Designing a minibinder against agmatine deiminase

This site on agmatine deiminase poses a mixed chemical problem: a binder must cover nonpolar side chains while accommodating charged groups and exposed backbone, much of it in loops. The candidates are variants of an 86-residue minibinder. Every structure and binding effect described here is predicted by computation, not measured.

Target sequence: MSLARTPAALGYRMPAEWQPHAATWLTWPKDPATWPDRVPAVQEIFLQFIDALTPHERVCLLVDNADVAEDVRQRCHGRAARLEHLQLIPIETVDSWIRDYGPNFLLGPAQQLAFNHWRFNAWGGKYESLMRDASVPARLDELAGVMKFEPGLVLEGGSIDVNGAGTVLTTEQCLLHPNRNPGVTKADLEASLRAYLGVQQVVWLGEGIEGDDTDGHVDDITRFVGPDTIVTAVEDDPSDANHVPLRDNLARLRAARQPDGQPWRIVTLPMCGHVMADDERLPASYANFYIANDVLLAPVYGHANDAAATAILRDLFPTRRVVPILCEPLVWGMGSIHCVTQQQPHSL

Starting binder sequence: FPEPFDFSGSGPEFEKAAEAYLKVLRKQVEKADLDKVEEAELLKAFDQLVQATDYFASIGNYESGQQAAKAIDKVFNALNKKDAAK

Modelled complex:
């Protein structure tokens, strides 16, 4: 596609996650291959998302069919959920990772909605059955009248984070991995991010955390929390496999500059130790939070650092209610809150 | 398509002229068989609609800006169709 017909050329930008939402998109969890013996516990976590979100914004929940929609509606009875703000959308899906296969929403200069439909190859072909979810944005009738851009590259929403002011965070481990876009250079990827996200600057981190099967998604390690402020995970134990990669990321952020030449404000988050599924370390991180209207959904894992991480997020978002949610069952699927949520910005 | 409009002006009389131009351009885009329009003419219309969107957004006239943006979608699809035929 010509650069003259890209989102950036038309004045479209990916807005920051803290900008007002029209909706949060979710996919109801159901796959026991993803959550062995834990699907009911993960469904309860999603009901907690719905309880926290629906007082403040619409929730668009993908469900496989009308029977599942009715079950969810009944299970919301007696809870804090505002059912008038819950939109149940019958559409068949494989899994719940709408952050990565869902629409990447943009806003134009007249506050008009558009989206990028990035290609999705199930994180480099690691989960062949999950590739069918690549078609979800094209199958959503709710998006049929919304302008769609097709970049022609593989990109997952969890691999990027934007400040709404011209900067995107990403990792070398993920975007430069041979299993995503073989033959595409780092410079070509930067040009595509500028063109399709409407950013001027790409800040590259190195690697993600142990156990992360996404090849180091940025949303597990480092997030924007304001236009000039970044939160990043650190591991202080030098014997932990995460110590060196996370210290490298911190050093990169300290060396980086905003487009006007000012340093970034950097706040650190602790790691949450070893969260295990049998003998496998899960990619649990406090950075995998979701910023919504008036609330922030904060993952916790039953670790001593839960309180400190939650307190840091409360300090960073003093006008939002921080809702800690126990995500140990959820992270068995290899992702947490941010990985299963997708924001739709308010548009005119 | 109409002759290009210069969106660099300002003031209420200019805004009325810009709205009138957009109405004509949108109507011609809607009526045309865009598959038969030469690529160079589609690119000119595309550029004009982008400029109109930017102008109206800059003055807070989001209704006109969105009307221009909707017309972009039709021209955008026609240009992509011509690219695929190459």
């Amino acid at each position: 596609m010509s650069l003259a017909r890209t989102p950036a050329a038309l004045g479209y930008r990916m807005p920051a996650e803290w900008q007002p939402h029209a909706a949060t998109w979710l996919t109801w969890p159901k796959d026991p291959a993803t959550w062995p013996d834990r699907v009911p516990a993960v469904q309860e976590i999603f009901l907690q998302f719905i309880d926290a979100l629906t007082p403040h914004e619409r929730v668009c929940l993908l469900v496989d069919n009308a029977d599942v929609a009715e079950d969810v509606r009944q299970r919301c009875h007696g809870r804090a959920a505002r059912l008038e703000h819950l939109q149940l959308i019958p559409i068949e899906t494989v899994d719940s990772w709408i952050r990565d296969y869902g629409p990447n929403f943009l806003l134009g200069p007249a506050q008009q909605l558009a989206f990028n439909h990035w290609r999705f190859n199930a994180w480099g072909g690691k989960y062949e059955s999950l590739m069918r979810d690549a078609s979800v944005p094209a199958r959503l009738d709710e998006l049929a009248g919304v302008m769609k851009f097709e970049p022609g590259l593989v990109l997952e929403g969890g691999s990027i984070d934007v400040n709404g002011a011209g900067t995107v965070l990403t990792t070398e481990q993920c975007l430069l991995h041979p299993n995503r876009n073989p033959g595409v250079t780092k410079a070509d990827l930067e040009a595509s991010l500028r063109a399709y996200l409407g950013v001027q600057q790409v800040v590259w981190l190195g690697e993600g955390i142990e156990g992360d099967d996404t090849d180091g998604h940025v949303d597990d390690i480092t997030r924007f929390v304001g236009p000039d402020t970044i939160v990043t995970a650190v591991e202080d134990d030098p014997s932990d496999a995460n110590h060196v990669p996370l210290r490298d990321n911190l050093a990169r952020l300290r060396a980086a500059r905003q487009p006007d030449g000012q340093p970034w404000r950097i706040v650190t988050l602790p790691m949450c130790g070893h969260v295990m599924a049998d003998d496998e370390r899960l990619p649990a991180s406090y950075a995998n939070f979701y910023i919504a209207n008036d609330v922030l959904l904060a993952p916790v894992y039953g670790h001593a650092n839960d309180a400190a991480a939650t307190a840091i997020l409360r300090d960073l978002f003093p006008t939002r209610r921080v809702v800690p949610i126990l995500c140990e069952p959820l992270v068995w699927g290899m992702g947490s809150i941010h990985c299963v949520t997708q924001q739709q910005p308010h548009s005119l | 398509f109409p002759e290009p409009f210069d969106f660099s002006g300002s003031g209420p009389e200019f805004e009325k002229a810009a709205e009138a131009y957009l109405k004509v351009l949108r109507k011609q885009v809607e009526k045309a068989d865009l598959d038969k329009v030469e690529e160079a003419e589609l690119l000119k219309a595309f550029d004009q609609l982008v400029q109109a969107t930017d102008y109206f957004a800059s003055i807070g006239n989001y209704e006109s800006g969105q009307q221009a943006a909707k017309a972009i979608d039709k021209v955008f699809n026609a240009l992509n169709k011509k690219d695929a035929a190459k």

The binder faces the target with its second helix, including Phe46, Val50 and Ala57, and its third, whose contacts run from Tyr62 to Asp83. Each round alters the working design, meaning the best variant so far.

1. Where does the variant with lysine in place of Asp54 land relative to the starting design? Below it in predicted binding. Asp54, on the binder's second helix, only grazes target Pro109. With the charge reversed, the binder has no reliable modelled placement, so contacts cannot explain the loss.

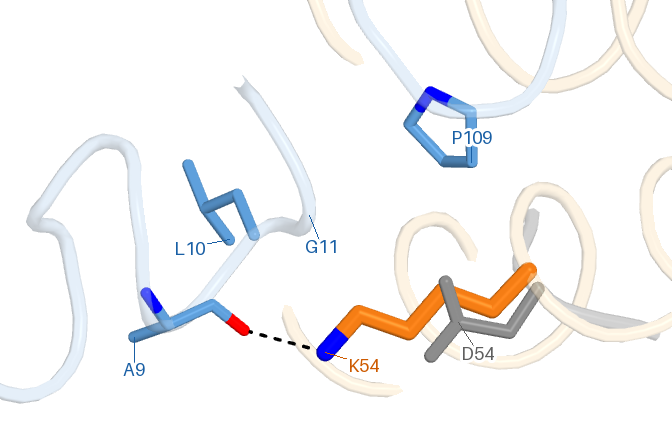
Lysine (orange) in place of binder Asp54 (gray), with target Ala9, Leu10, Gly11 and Pro109 (blue). Here and below, any dashes link polar atoms that lie close in one sampled model; some don't hold up in repeat predictions, and the text doesn't count them.

2. Could glutamate in place of Leu79 give the binder a tighter hold on the target? No, a looser hold is predicted. Leu79, on the third helix, rests against target Arg5, and the variant's placement is uncertain. Although glutamate could pair with arginine, nonpolar contact may matter more here.

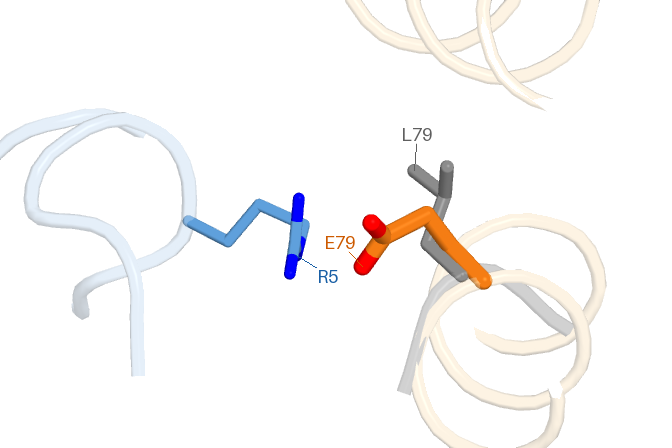
Glutamate in place of binder Leu79, overlaid on the earlier pose beside target Arg5.

3. Relative to the working design, is the variant with serine in place of Lys44 a tighter or a looser binder? Neither; predicted affinity is about the same. Neither side chain keeps contact with the target from this second-helix position. Binder Tyr62 loses its contact with target Gln111 at no evident cost, and Lys44 stays.

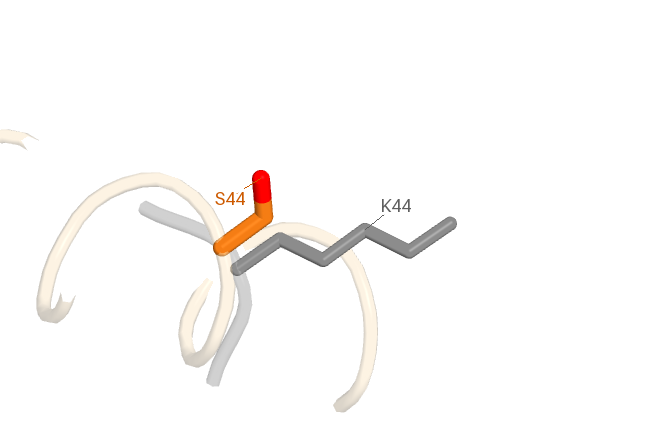
Serine in place of binder Lys44, with no target residue near enough to draw.

4. Where does phenylalanine in place of Asp73 put the binder relative to the working design? Below it, by prediction. Asp73, on the third helix, just brushes target Met147. A rigid aromatic ring may fit poorly there, though no dependable bound structure shows this.

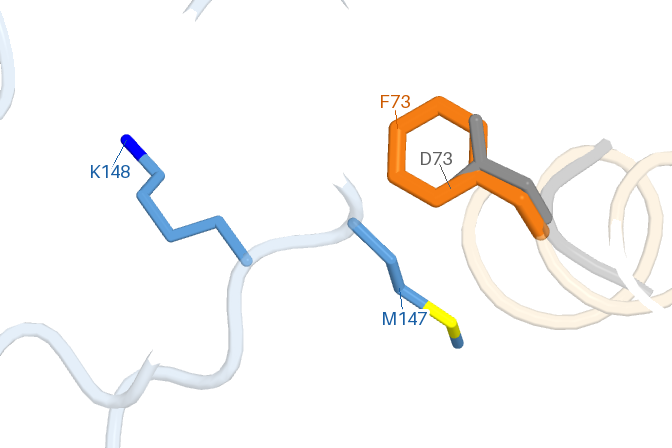
Phenylalanine in place of binder Asp73, overlaid on the earlier pose beside target Met147 and Lys148.

5. Could valine in place of Tyr62 tighten the binder's hold? No, the computed hold is looser. From the third helix, Tyr62 lies against target Ala110, Gln111 and Leu348. The variant cannot be placed reliably, and valine is probably too short to span that patch.

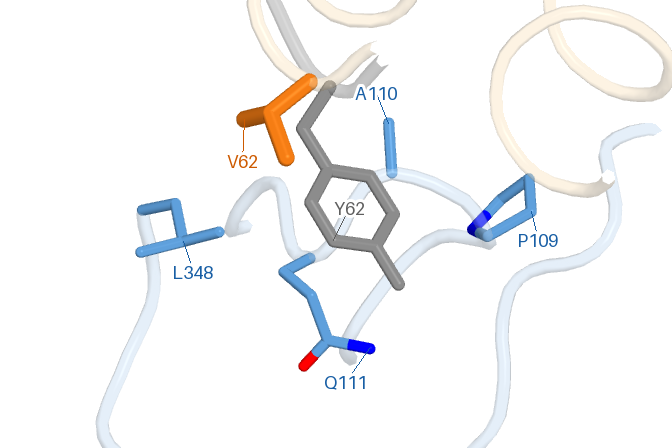
Valine in place of binder Tyr62, overlaid on the earlier pose beside target Pro109, Ala110, Gln111 and Leu348.

6. Does threonine in place of Phe76 make a tighter or a looser binder than the working design? Looser, as modelled. The third-helix ring of Phe76 touches target Met1, Arg5, Met147 and Phe149. Small, polar threonine presumably cannot cover this largely nonpolar surface, and no trustworthy arrangement emerges.

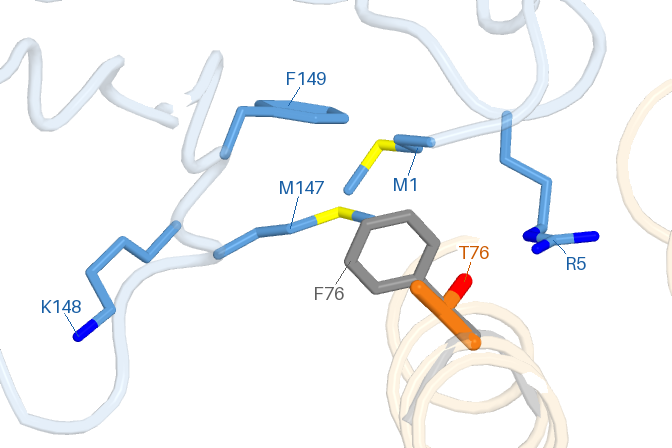
Threonine in place of binder Phe76, overlaid on the earlier pose beside target Met1, Arg5, Met147 and Phe149.

7. Where does a variant with asparagine in place of Asp73 and glycine in place of Phe76 land? Below the working design in predicted binding, with its placement unresolved. Asp73 hardly reaches target Met147, whereas Phe76 has broad contacts. Losing the ring is a plausible cause, but the two replacements are not tested separately.

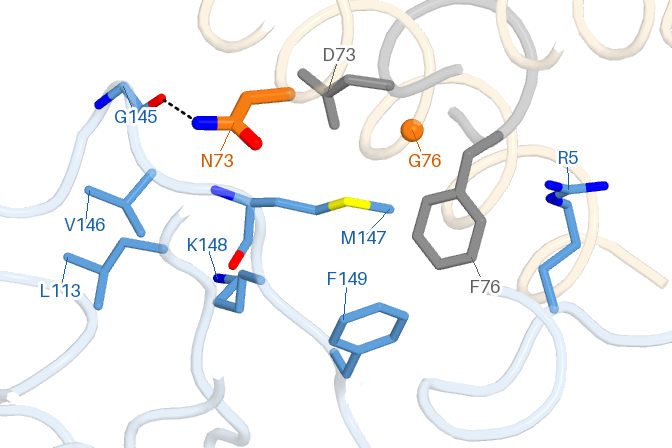
Asparagine in place of binder Asp73 and glycine in place of Phe76, with target residues including Arg5, Met147 and Phe149.

8. Could isoleucine in place of Thr53 give the binder a firmer hold? No, the expected hold is weaker. Thr53, on the second helix, skims target Pro109 and Gln112. Isoleucine adds bulk and removes a hydroxyl, but without a reliable complex the cause remains open.

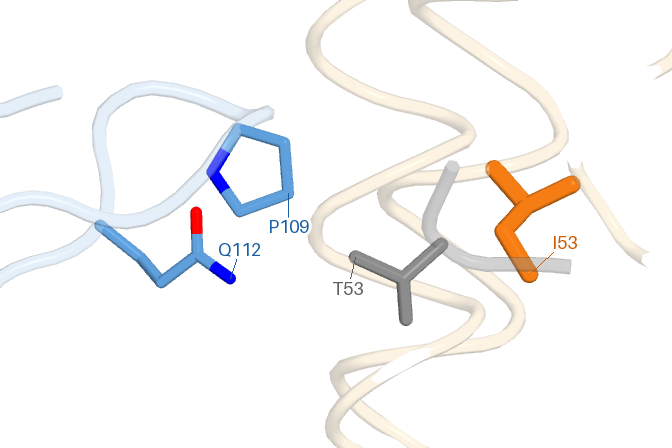
Isoleucine in place of binder Thr53, overlaid on the earlier pose beside target Pro109 and Gln112.

9. Is the variant with phenylalanine in place of Tyr62 tighter or looser than the working design? Looser, the prediction says. The ring that meets target Ala110, Gln111 and Leu348 is retained, yet the binder's position becomes uncertain. This suggests that the hydroxyl matters, although tyrosine's contacts do not show why.

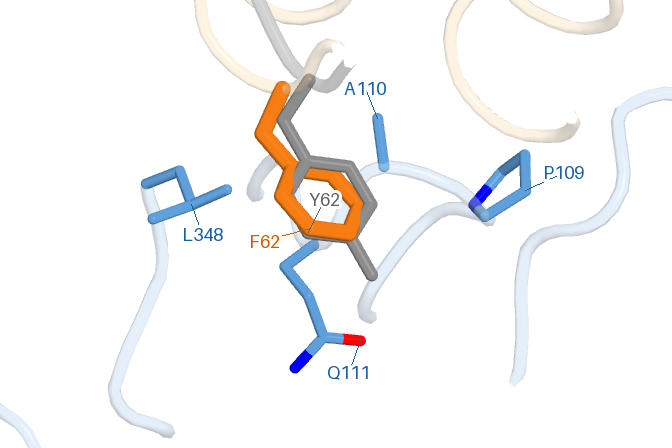
Phenylalanine in place of binder Tyr62, with target Pro109, Ala110, Gln111 and Leu348.

10. Where does leucine in place of Tyr62 leave the binder relative to the working design? Below it in computed binding. Tyrosine's contacts with target Ala110, Gln111 and Leu348 give way to an ill-defined complex. Taken with valine and phenylalanine, this implies that nonpolar character alone is insufficient here. The working design is still the starting sequence.

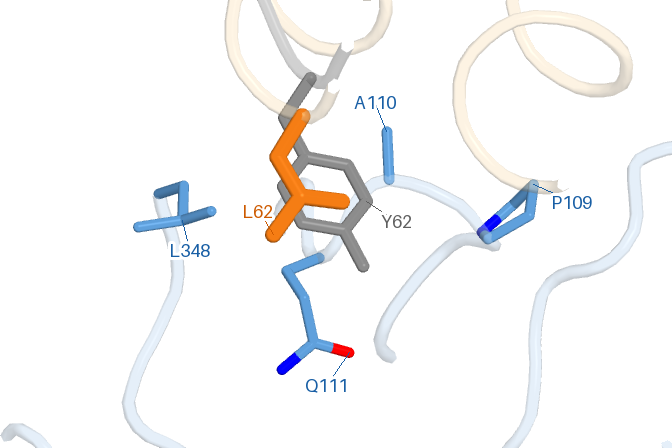
Leucine in place of binder Tyr62, with target Pro109, Ala110, Gln111 and Leu348.

11. Could leucine in place of Ile72 give the binder a tighter hold? Yes, a tighter hold is predicted. Ile72, on the third helix, grazes target Met147, while leucine makes no consistent target contact, so contacts do not explain the gain. Leucine generally suits helices better and may steady this one. Leu72 is carried forward.

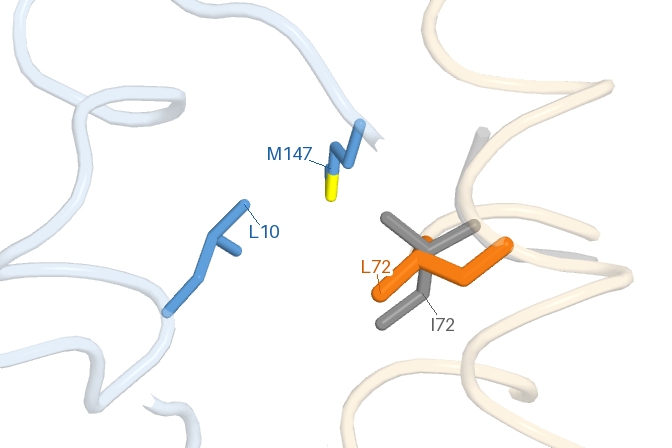
Leucine in place of binder Ile72, with target Leu10 and Met147.

12. Relative to the working design, does leucine in place of Asp73 make binding tighter or looser? Tighter, as computed. Asp73 now rests against target Met147, and so does leucine, probably a better partner for that nonpolar side chain. It may also fit more easily than the phenylalanine of round 4, although that variant lacks Leu72. Binder Gln66 loses a hydrogen bond to the backbone of target Gln111, but Leu73 is kept.

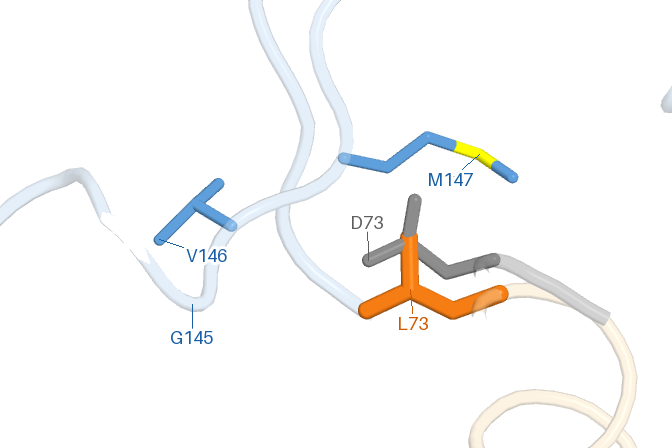
Leucine in place of binder Asp73, with target Gly145, Val146 and Met147.

13. Where does lysine in place of Asp54 land relative to the present working design? Above it in predicted binding. Aspartate only brushes target Leu10 and Pro109, whereas the longer lysine lies against Leu10 and hydrogen-bonds to the backbone of target Ala9. Binder Thr53 also settles against target Pro109, and Lys54 is retained. The same replacement loses in round 1, so its benefit appears to depend on binder Leu72, Leu73 or both.

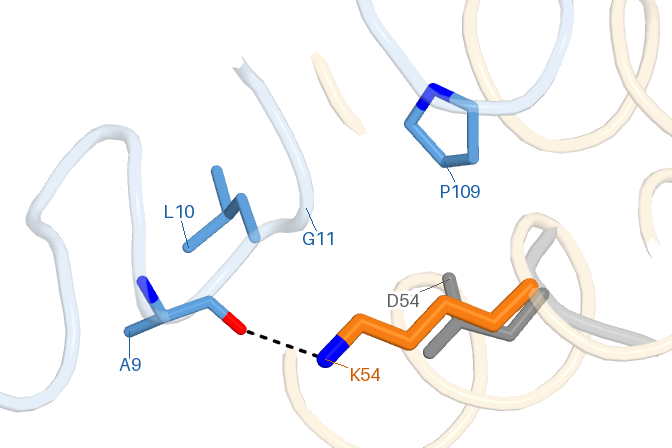
Lysine in place of binder Asp54, with target Ala9, Leu10, Gly11 and Pro109.

14. Could glycine in place of Ala57, together with methionine in place of Leu73, tighten the hold? Yes, the modelled hold is tighter. Glycine retains only a trace of alanine's contact with target Pro109 and Ala110. Methionine keeps contact with target Met147 and also reaches Gly145, while binder Gln66 gains contact with target Gln112. Methionine's flexible reach may help, but neither replacement can be credited alone. Both enter the working design.

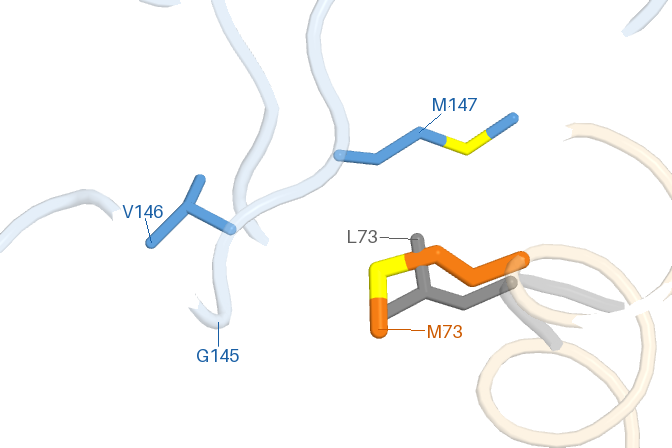
Methionine in place of binder Leu73, with target Gly145, Val146 and Met147.

15. With valine in place of Gln66 and leucine in place of Phe76, is the binder tighter or looser than the working design? Far looser, by prediction. On the third helix, Gln66 hydrogen-bonds to the backbone of target Ala110 and Leu348 and touches Gln112. Valine's side chain cannot form such bonds and merely rests on Leu348. At binder position 76, leucine keeps target Arg5 but loses Met147 and Phe149. Either loss could contribute, and a new contact between binder Leu72 and target Met147 does not compensate.

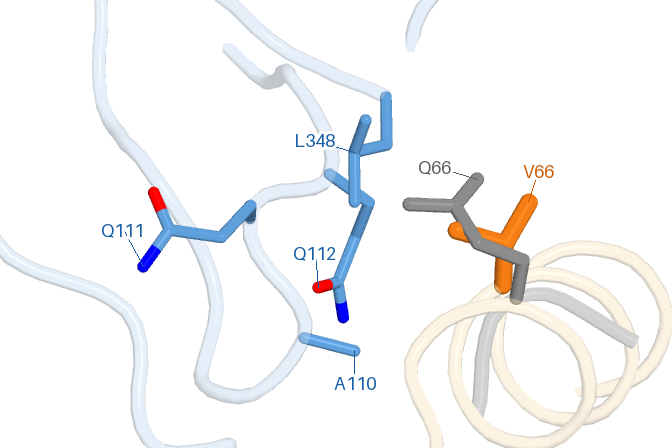
Valine in place of binder Gln66, with target Ala110, Gln111, Gln112 and Leu348.

16. Where does a variant with arginine in place of Lys54 and tryptophan in place of Phe76 land? Below the working design in expected binding. Arginine bonds to the backbone of target Ala8 as well as Ala9, but gives up lysine's contact with Leu10 and Pro109. Tryptophan, like phenylalanine, meets target Arg5, Met147 and Phe149. Meanwhile, binder Gln66, Leu72 and Leu79 lose contact with target Gln112, Leu10 and Arg5, respectively. The larger side chains may disturb the surrounding fit, though their effects cannot be separated, and neither is kept.

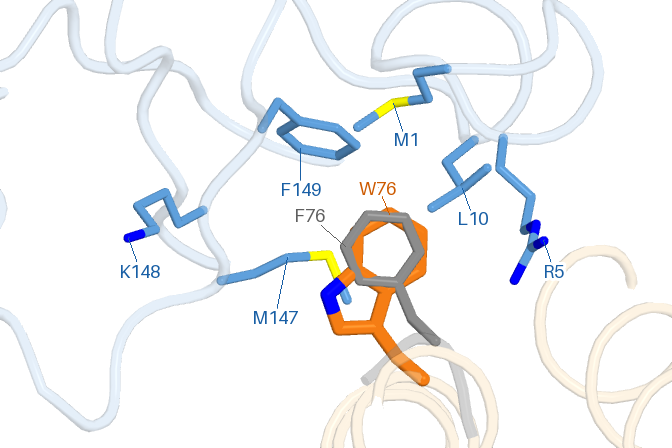
Tryptophan in place of binder Phe76, with target residues including Arg5, Leu10, Met147 and Phe149.

The best design overall comes from round 14 and ranks far above the start in predicted binding, with a confidently modelled interface. It carries lysine in place of Asp54, glycine in place of Ala57, leucine in place of Ile72 and methionine in place of Asp73.

Final binder sequence: FPEPFDFSGSGPEFEKAAEAYLKVLRKQVEKADLDKVEEAELLKAFDQLVQATKYFGSIGNYESGQQAAKALMKVFNALNKKDAAK

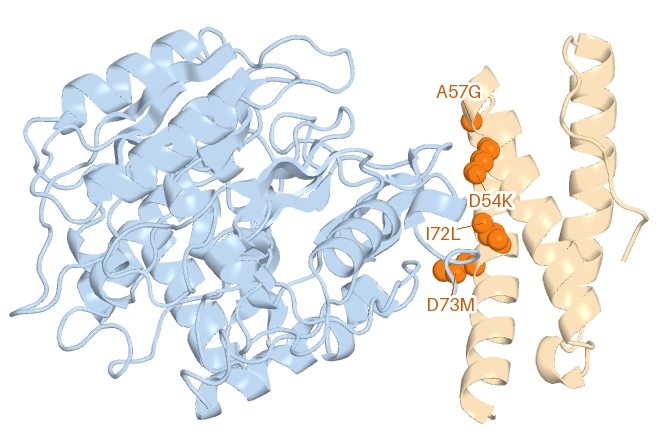
The whole final complex, with the target pale blue, the binder pale orange and side chains that differ from the start as orange spheres.

The predictions favor nonpolar cover over two target patches. Binder Phe46, Val50 and Leu72 gather around target Leu10. Over target Met147, the preference is for a flexible nonpolar side chain at binder position 73 and phenylalanine at 76, which also reaches target Phe149. Target Arg5 receives packing from binder Phe46, Phe76 and Leu79, plus a salt bridge from Asp83.

For the target's exposed backbone, the favored design offers hydrogen bonds: binder Gln66 to target Ala110 and Leu348, and binder Lys54 to target Ala9, the lysine helping only after the third-helix changes. Binder Thr53, Tyr62 and Ala69 line the target stretch from Pro109 to Gln112. The predictions argue against nonpolar substitutes for binder Tyr62, isoleucine at 53, small residues at 76, glutamate at 79 and, at least in the starting sequence, phenylalanine at 73. They also disfavor enlarging positions 54 and 76 together, and strongly disfavor giving up both Gln66's hydrogen bonds and Phe76's ring.